Engineer: The target is a PIN domain nuclease from unclassified Betaproteobacteria.

Target sequence: MKVLVDTSVWSEALRRNRPLRGNHAHELAQLIEDGDAAMIGPIRQELLSGIPDISEFLRVKRSIAAFPDEPLDTEDFENGAKCFNTCRARGIQGAHTDFLICAFAMRHGMPILSVDKDFKSYARVLPITLHVIRPH

Starting minibinder: DEEEEEEIEEKIEKRLKKTRKKLKKAEKDSDSGVDDEEVKKFKFAFRVYKKFLRNHKEIKSMDDDDEDDKIKKAERKEQLNQFFFVLQMFLD

A model of the two together, with the target as the first chain:
Amino acid sequence: MKVLVDTSVWSEALRRNRPLRGNHAHELAQLIEDGDAAMIGPIRQELLSGIPDISEFLRVKRSIAAFPDEPLDTEDFENGAKCFNTCRARGIQGAHTDFLICAFAMRHGMPILSVDKDFKSYARVLPITLHVIRPH
Amino acid sequence: DEEEEEEIEEKIEKRLKKTRKKLKKAEKDSDSGVDDEEVKKFKFAFRVYKKFLRNHKEIKSMDDDDEDDKIKKAERKEQLNQFFFVLQMFLD
């Protein structure tokens, strides 16, 4: 079963001087071995946009090139807006990318793997599933 | 490219041998000490290198004479390329 891997997990796994220091990076490695790691364009963009140095940008771009972008539909953007409004009505703030991730995951019944605790807050009001890290 | 594949394979084989030696040393030190983190690190690296080499060699030996065989081989190559992401955690 595919798991949507958030920007925070890719970023942790790609850090040069801290390889495999967290349970999320180990879980990503396991998902990749199982063929279950999923990527979408907004996550790819968010990851790369955090890298101003062109040499590091190109290294990361090459590292994730083997992971195709799962296609988004207009519905994902519209439902992302609904997710944003639903969370805002309950005092929960987040980036538009986060709600696009939530909307895509909801449409595909796909769990989300993230380091970011904000997804726990989103899960209180949105019908998303957070991927539970397996024992290592 | 065939030359790039051979260079990667040789690099991984060297790292597998180095990792096996480091794992054996770490296991002996752990028997006389309490720190298992170094053992876990080398066990993970050893498993990753070994699996990559096995899959890489299996893919090289796969038949690609007809359309079905070409599709199967391409699927295995795609999975291996994704697994290469895991290897980059241990490579420069």
């Amino acid at each position: 079963m595919k798991v949507l891997v958030d920007t925070s997990v890719w970023s942790e796994a790609l850090r040069r001087n801290r390889p495999l220091r967290g349970n999320h990076a180990h879980e990503l490695a396991q998902l990749i071995e199982d063929g279950d790691a999923a990527m979408i364009g907004p996550i790819r963009q968010e990851l790369l946009s955090g890298i101003p140095d062109i040499s590091e940008f190109l290294r990361v771009k090459r590292s994730i090139a083997a992971f195709p972008d799962e296609p988004l539909d207009t519905e994902d953007f519209e439902n992302g807006a609904k997710c944003f409004n639903t969370c805002r009505a309950r005092g929960i703030q987040g980036a538009h990318t986060d709600f696009l991730i939530c909307a895509f995951a909801m449409r595909h019944g796909m769990p989300i793997l993230s380091v970011d605790k904000d997804f726990k807050s989103y899960a209180r009001v949105l019908p998303i599933t957070l991927h539970v890290i397996r024992p290592h | 490219d065939e030359e790039e594949e051979e260079e990667i394979e040789e690099k991984i084989e060297k790292r597998l041998k180095k990792t096996r030696k480091k794992l054996k040393k770490a296991e002996k030190d752990s028997d006389s000490g309490v720190d298992d983190e170094e053992v876990k690190k080398f066990k993970f690296a050893f498993r990753v290198y070994k699996k990559f080499l096995r899959n890489h060699k299996e893919i090289k030996s796969m038949d690609d004479d007809d359309e079905d065989d070409k599709i199967k081989k391409a699927e295995r190559k795609e999975q291996l390329n994704q697994f290469f992401f895991v290897l980059q955690m241990f490579l420069d």

Analyst: Every structure and outcome here is computed, and none is measured.

Engineer: With the starting binder as the template, how does K40R change predicted affinity?

Analyst: It rises sharply. K40, on binder helix 2, has no lasting contact, whereas R40 lies against target H136. Arginine's longer reach and flat guanidinium group may suit the histidine ring. Binder K41 also gains a hydrogen bond to the target L20 backbone, although binder Q88 loses one to target S63. This design becomes the template.

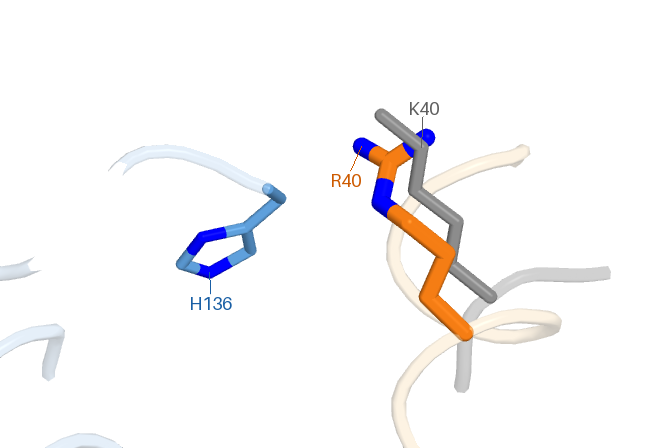
K40R near target H136, with the old binder overlaid on the new pose, the old side chain gray, the new one orange and target residues blue. These views use one predicted model apiece and draw its polar contacts as dashes; a bond that most other predictions lack is treated as absent in the text.

Engineer: Do F44R, R47H, Q82M and F90M together favour or disfavour binding?

Analyst: They are predicted to disfavour it strongly. In the template, F44 covers target H26, A29, Q30 and E33, and R47 forms a salt bridge with E33. On binder helix 3, Q82 hydrogen-bonds to the target A66 backbone and F90 meets target L20. The variant cannot be placed reliably, so its contacts are unknown and no single replacement can be blamed.

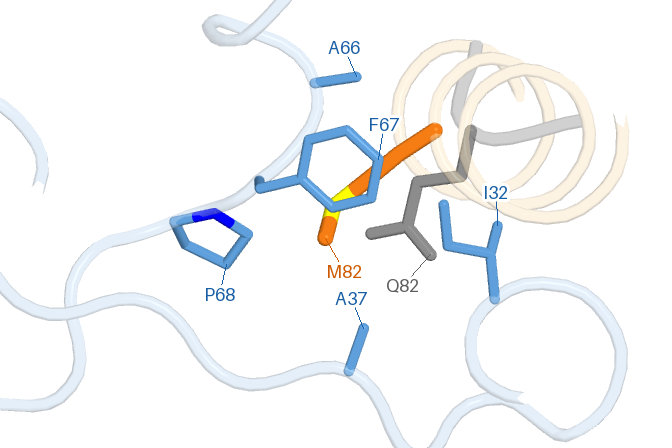
Q82M overlaid on the earlier design's pose, near target I32, A66, F67 and P68.

Engineer: Which is expected to bind more tightly, the F85L variant or the template?

Analyst: The template, by a wide margin. F85, on helix 3, sits in a largely hydrophobic pocket of target W10, A13, L14, I32, S63 and F67. Leucine no longer reaches A13 or S63, and binder M89 and F90 lose contact with target L20. The pocket seems to need the bulk of an aromatic ring.

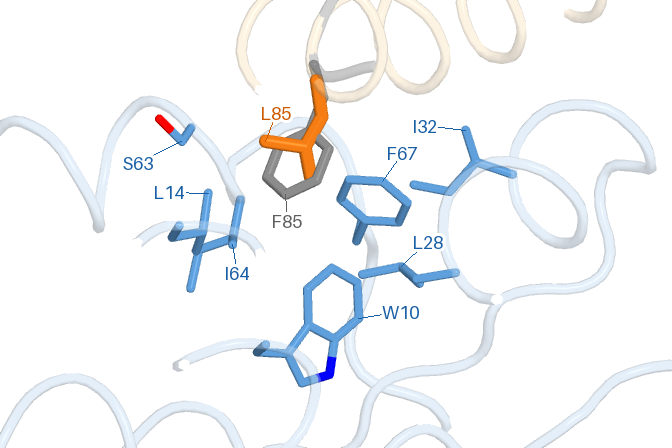
F85L among target W10, L14, I32, S63 and F67.

Engineer: What does Q82M alone do to predicted affinity?

Analyst: It falls steeply. Methionine still touches target F67, but lacks glutamine's amide and loses both the hydrogen bond and the packing with target A66. Binder E78 also leaves target P68. The amide probably helps anchor this part of helix 3.

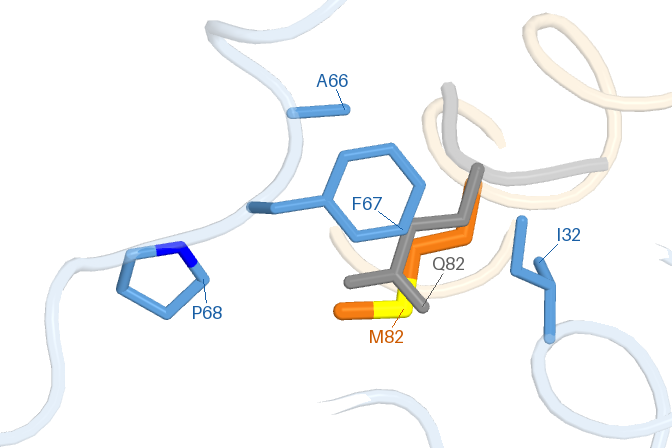
Q82M beside target A66, F67 and P68.

Engineer: Does the pair V34E and E38V favour binding?

Analyst: It is predicted neither to favour nor to disfavour it. Binder positions 34, in a loop, and 38, on helix 2, make no persistent target contact before or after, which may explain the tolerance. The template stays.

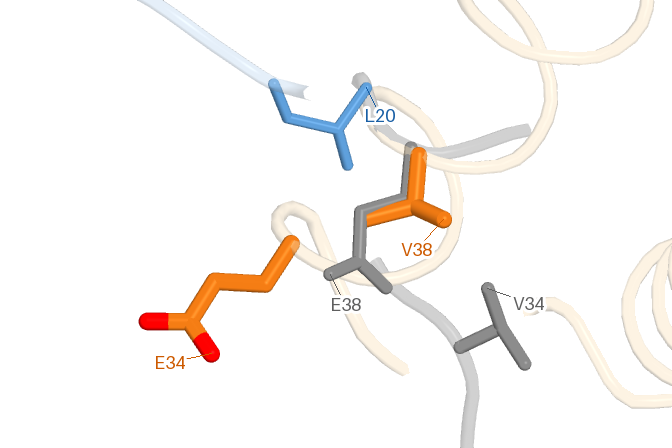
E38V and V34E, with target L20.

Engineer: Compare the template with a design carrying K41M and E78Q.

Analyst: The new design is predicted to bind more tightly. K41 hydrogen-bonds to the target L20 backbone and touches H26. M41 instead rests against L20, a plausible match of two hydrophobic side chains. Q78, on helix 3, drops a negative charge and keeps the contact with target P68, while binder D92 gains one with target P19. The credit cannot be divided, and both replacements enter the template.

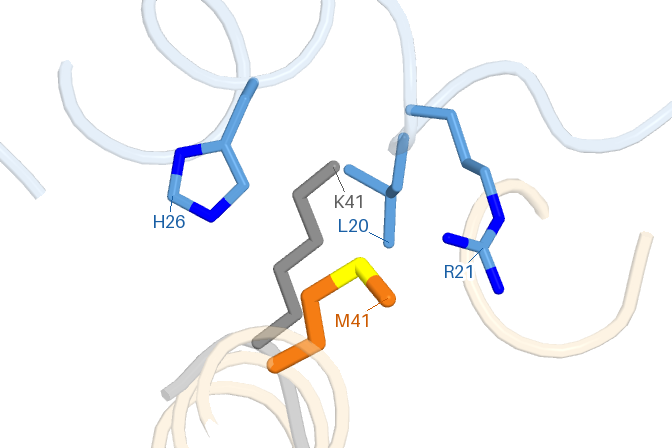
K41M near target L20, R21 and H26.

Engineer: How does predicted affinity respond to V34E with E58K?

Analyst: It holds steady. Neither the loop position nor position 58 on helix 2 engages the target, so the charge changes have no evident partner. Neither is kept.

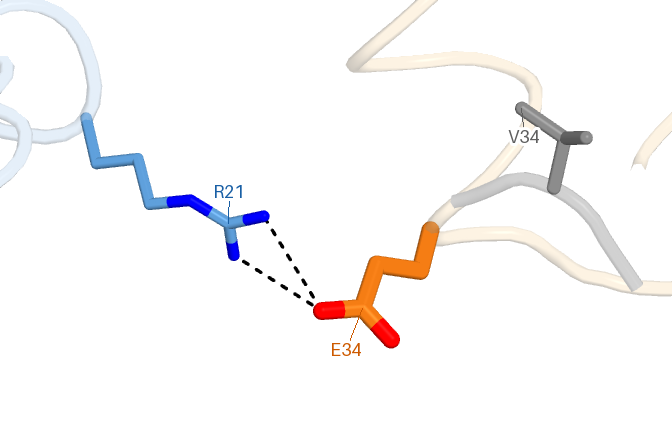
V34E near target R21, with the old binder overlaid on the new pose.

Engineer: Do D35N and K51R help or hinder binding?

Analyst: They are predicted to hinder it. Loop position 35 stays clear of the target. R51, on helix 2, keeps lysine's salt bridge to target E33 and adds a hydrogen bond to its backbone. However, binder M89 loses target P19 and L20, and binder D92 loses P19. The local contacts do not explain the decline, though those distant losses may contribute.

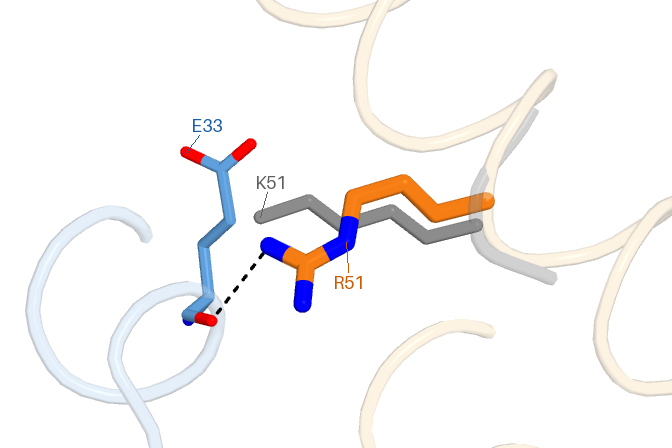
K51R beside target E33.

Engineer: Which binds more tightly, the template or a design with E38V, F44L, F83Y and D92S?

Analyst: The prediction favours the new design. L44 keeps phenylalanine's contacts with target A29 and Q30 and trades E33 for H26, so a ring appears unnecessary here. Y83 only grazes target I32 and E33, where F83 lay against E33. The terminal S92 stays on target P19 but loses a backbone hydrogen bond to R18, and V38 makes no contact.

Elsewhere, binder E37 gains a salt bridge to target R21 and binder R40 reaches target H26, while binder K51 loses its salt bridge. No replacement is isolated, and all four enter the template.

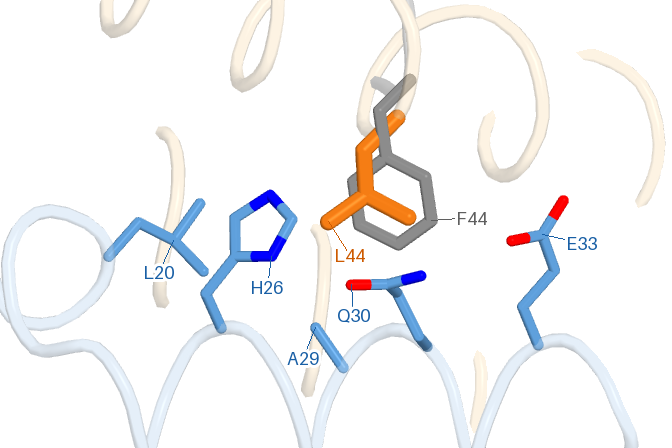
F44L near target H26, A29, Q30 and E33.

Engineer: Describe the change in predicted affinity from V34E alone.

Analyst: There is essentially none. E34 merely brushes target R21, where valine made no contact, and binder K51 regains its salt bridge to target E33. Opposite charges passing close are apparently not enough, and the template stays.

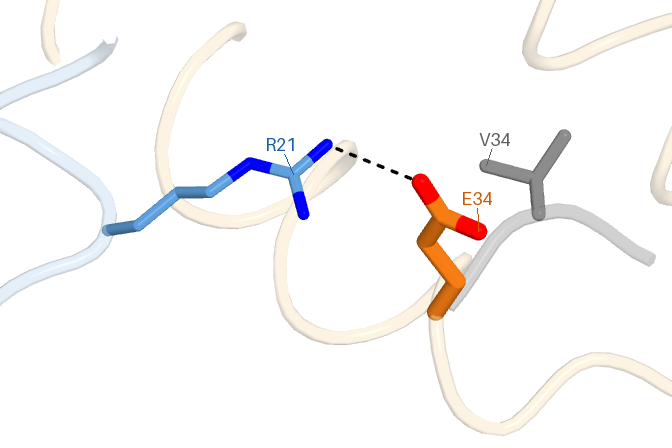
V34E and target R21, with the old binder overlaid on the new pose.

Engineer: Do L44A, N81S, Q82D and F90N favour binding?

Analyst: They are predicted to disfavour it heavily, and no dependable binding mode emerges. Alanine and asparagine remove hydrophobic bulk that met target H26, A29, Q30 and L20. Aspartate is shorter than Q82 and lacks its amide donor, while N81 only skimmed target A66. Several of these changes could contribute.

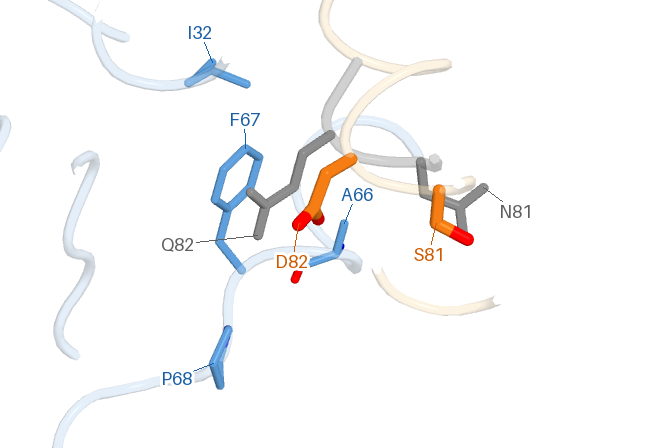
Q82D and N81S near target A66, F67 and P68.

Engineer: How does a design with E37Y and Q82W compare with the template?

Analyst: The template is expected to bind far more tightly. Y37, on helix 2, gives up the salt bridge to target R21 and touches G22 instead. W82 keeps a hydrogen bond to the target A66 backbone and adds contacts with I32 and G35, but binder M41 loses target L20 and binder R40 loses target H26. The lost charge pair or the bulky indole may be responsible. Keeping that hydrogen bond does not rescue the design.

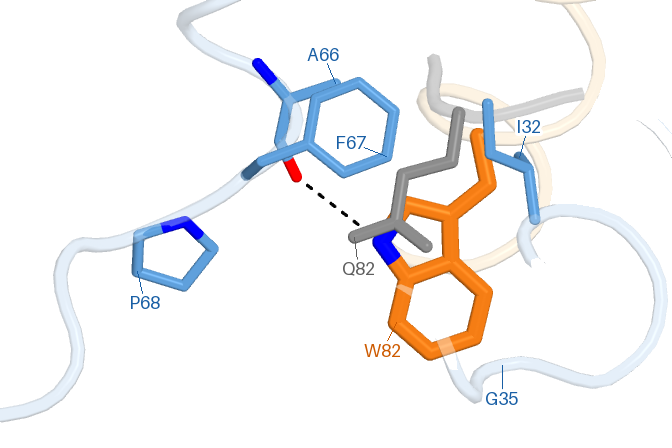
Q82W among target I32, G35, A66, F67 and P68.

Engineer: What happens to predicted affinity with R47M, V48D, K51I and Q78M?

Analyst: It drops sharply. Binder R47, V48 and K51 all meet target E33. M47 still touches it but cannot form a salt bridge, I51 loses the backbone hydrogen bond, and D48 loses contact altogether. Removing positive charges and adding a negative one beside a glutamate is probably costly. M78 stays on target P68, while binder E37 loses target R21.

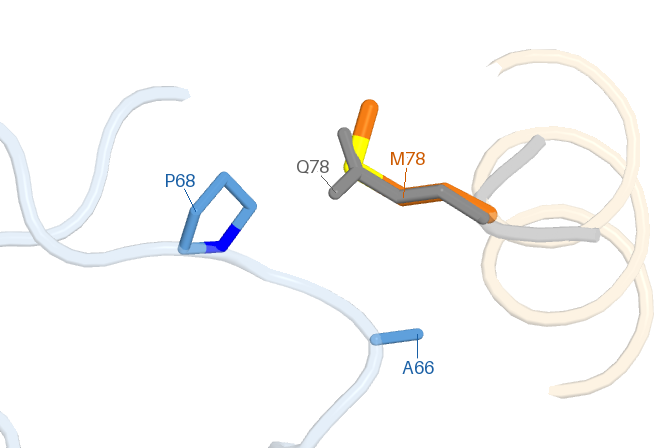
Q78M near target A66 and P68.

Engineer: Do E37Q, R47K, V48A and Q88H favour or disfavour binding?

Analyst: The prediction is strongly unfavourable. Neutral Q37 loses the salt bridge to target R21. K47 and A48 still touch target E33, but lysine does not reproduce arginine's salt bridge despite its charge. Position 88, on helix 3, stays marginal, shifting from target S63 to R59. The broken charge pairs are plausible causes, though neither is isolated.

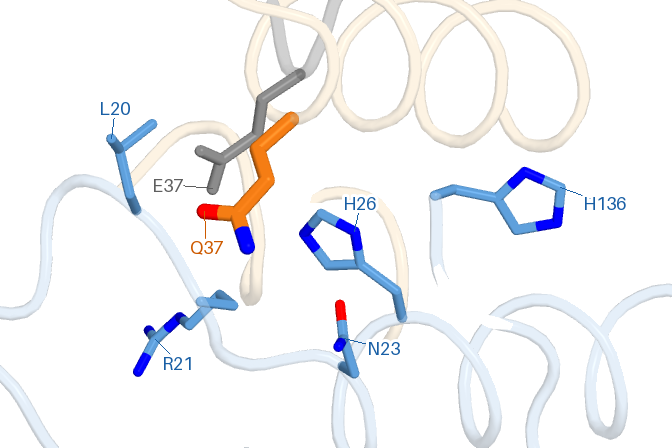
E37Q near target L20, R21, N23 and H26.

Engineer: Which binds more tightly, the template or a design with R15K, E37Y, Q78R and F90Y?

Analyst: The template is predicted to. Y37 again forfeits the salt bridge to target R21, this time contacting L20 and H26 and hydrogen-bonding to the L20 backbone. Y90 loses phenylalanine's contact with target L20, perhaps because its hydroxyl suits that greasy surface poorly. R78 keeps target P68, and position 15, on binder helix 1, makes no contact. The new interactions apparently fail to offset the losses.

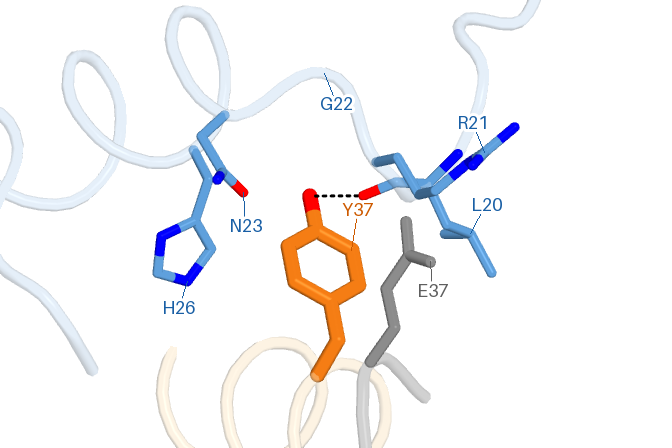
E37Y near target L20, R21, G22, N23 and H26.

Engineer: How does E3A change predicted affinity?

Analyst: It stays level. Position 3, on binder helix 1, is away from the target with either side chain, and the template stays.

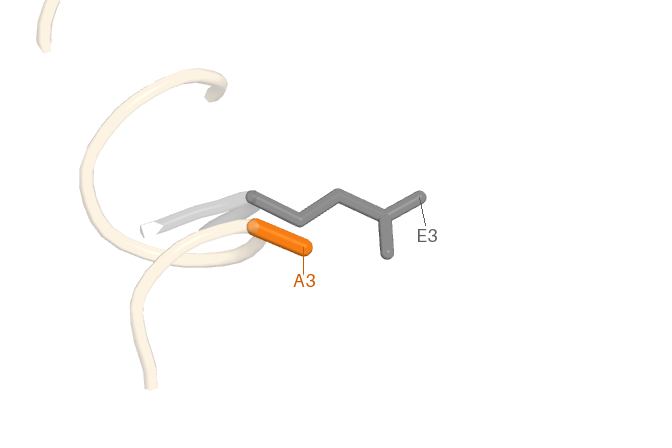
E3A, with no target residue close enough to draw.

Engineer: Which design is best overall, and what does this target want?

Analyst: The best carries E38V, K40R, K41M, F44L, E78Q, F83Y and D92S. It has a confidently modelled interface and is predicted to bind far better than the starting binder.

Its sequence is: DEEEEEEIEEKIEKRLKKTRKKLKKAEKDSDSGVDDEVVRMFKLAFRVYKKFLRNHKEIKSMDDDDEDDKIKKAERKQQLNQYFFVLQMFLS

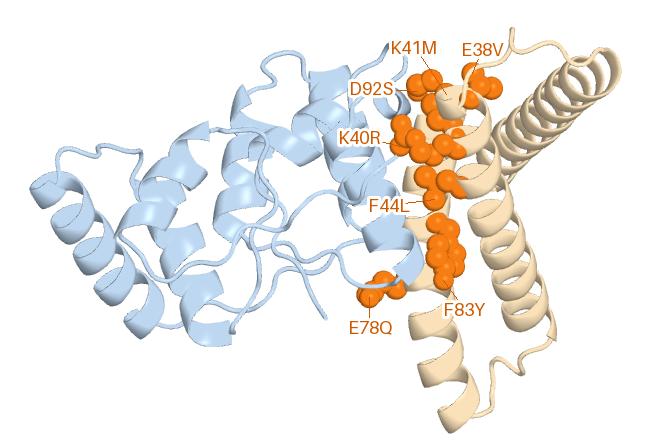
The whole final complex, with the target pale blue, the binder pale orange and side chains that differ from the start as orange spheres.

Analyst: On binder helix 3, the predictions favour aromatic F85 in the target pocket around W10, L14 and F67, and the amide of Q82 at the target A66 backbone. Binder V86, M89 and F90 extend the hydrophobic face over target I32, A29 and L20, although V86 and M89 are never varied.

On helix 2, they favour arginine at 40 beside target H136. Less certainly, because these positions change only in groups, they favour hydrophobic M41 and L44 against target L20 and A29, acidic E37 opposite target R21, and R47, V48 and K51 around target E33.

They argue against shrinking F85, replacing Q82, breaking the salt bridges of E37 and R47, or making positions 44 and 90 polar. Changes away from the interface, as at binder positions 3, 34 and 58, offer no predicted gain.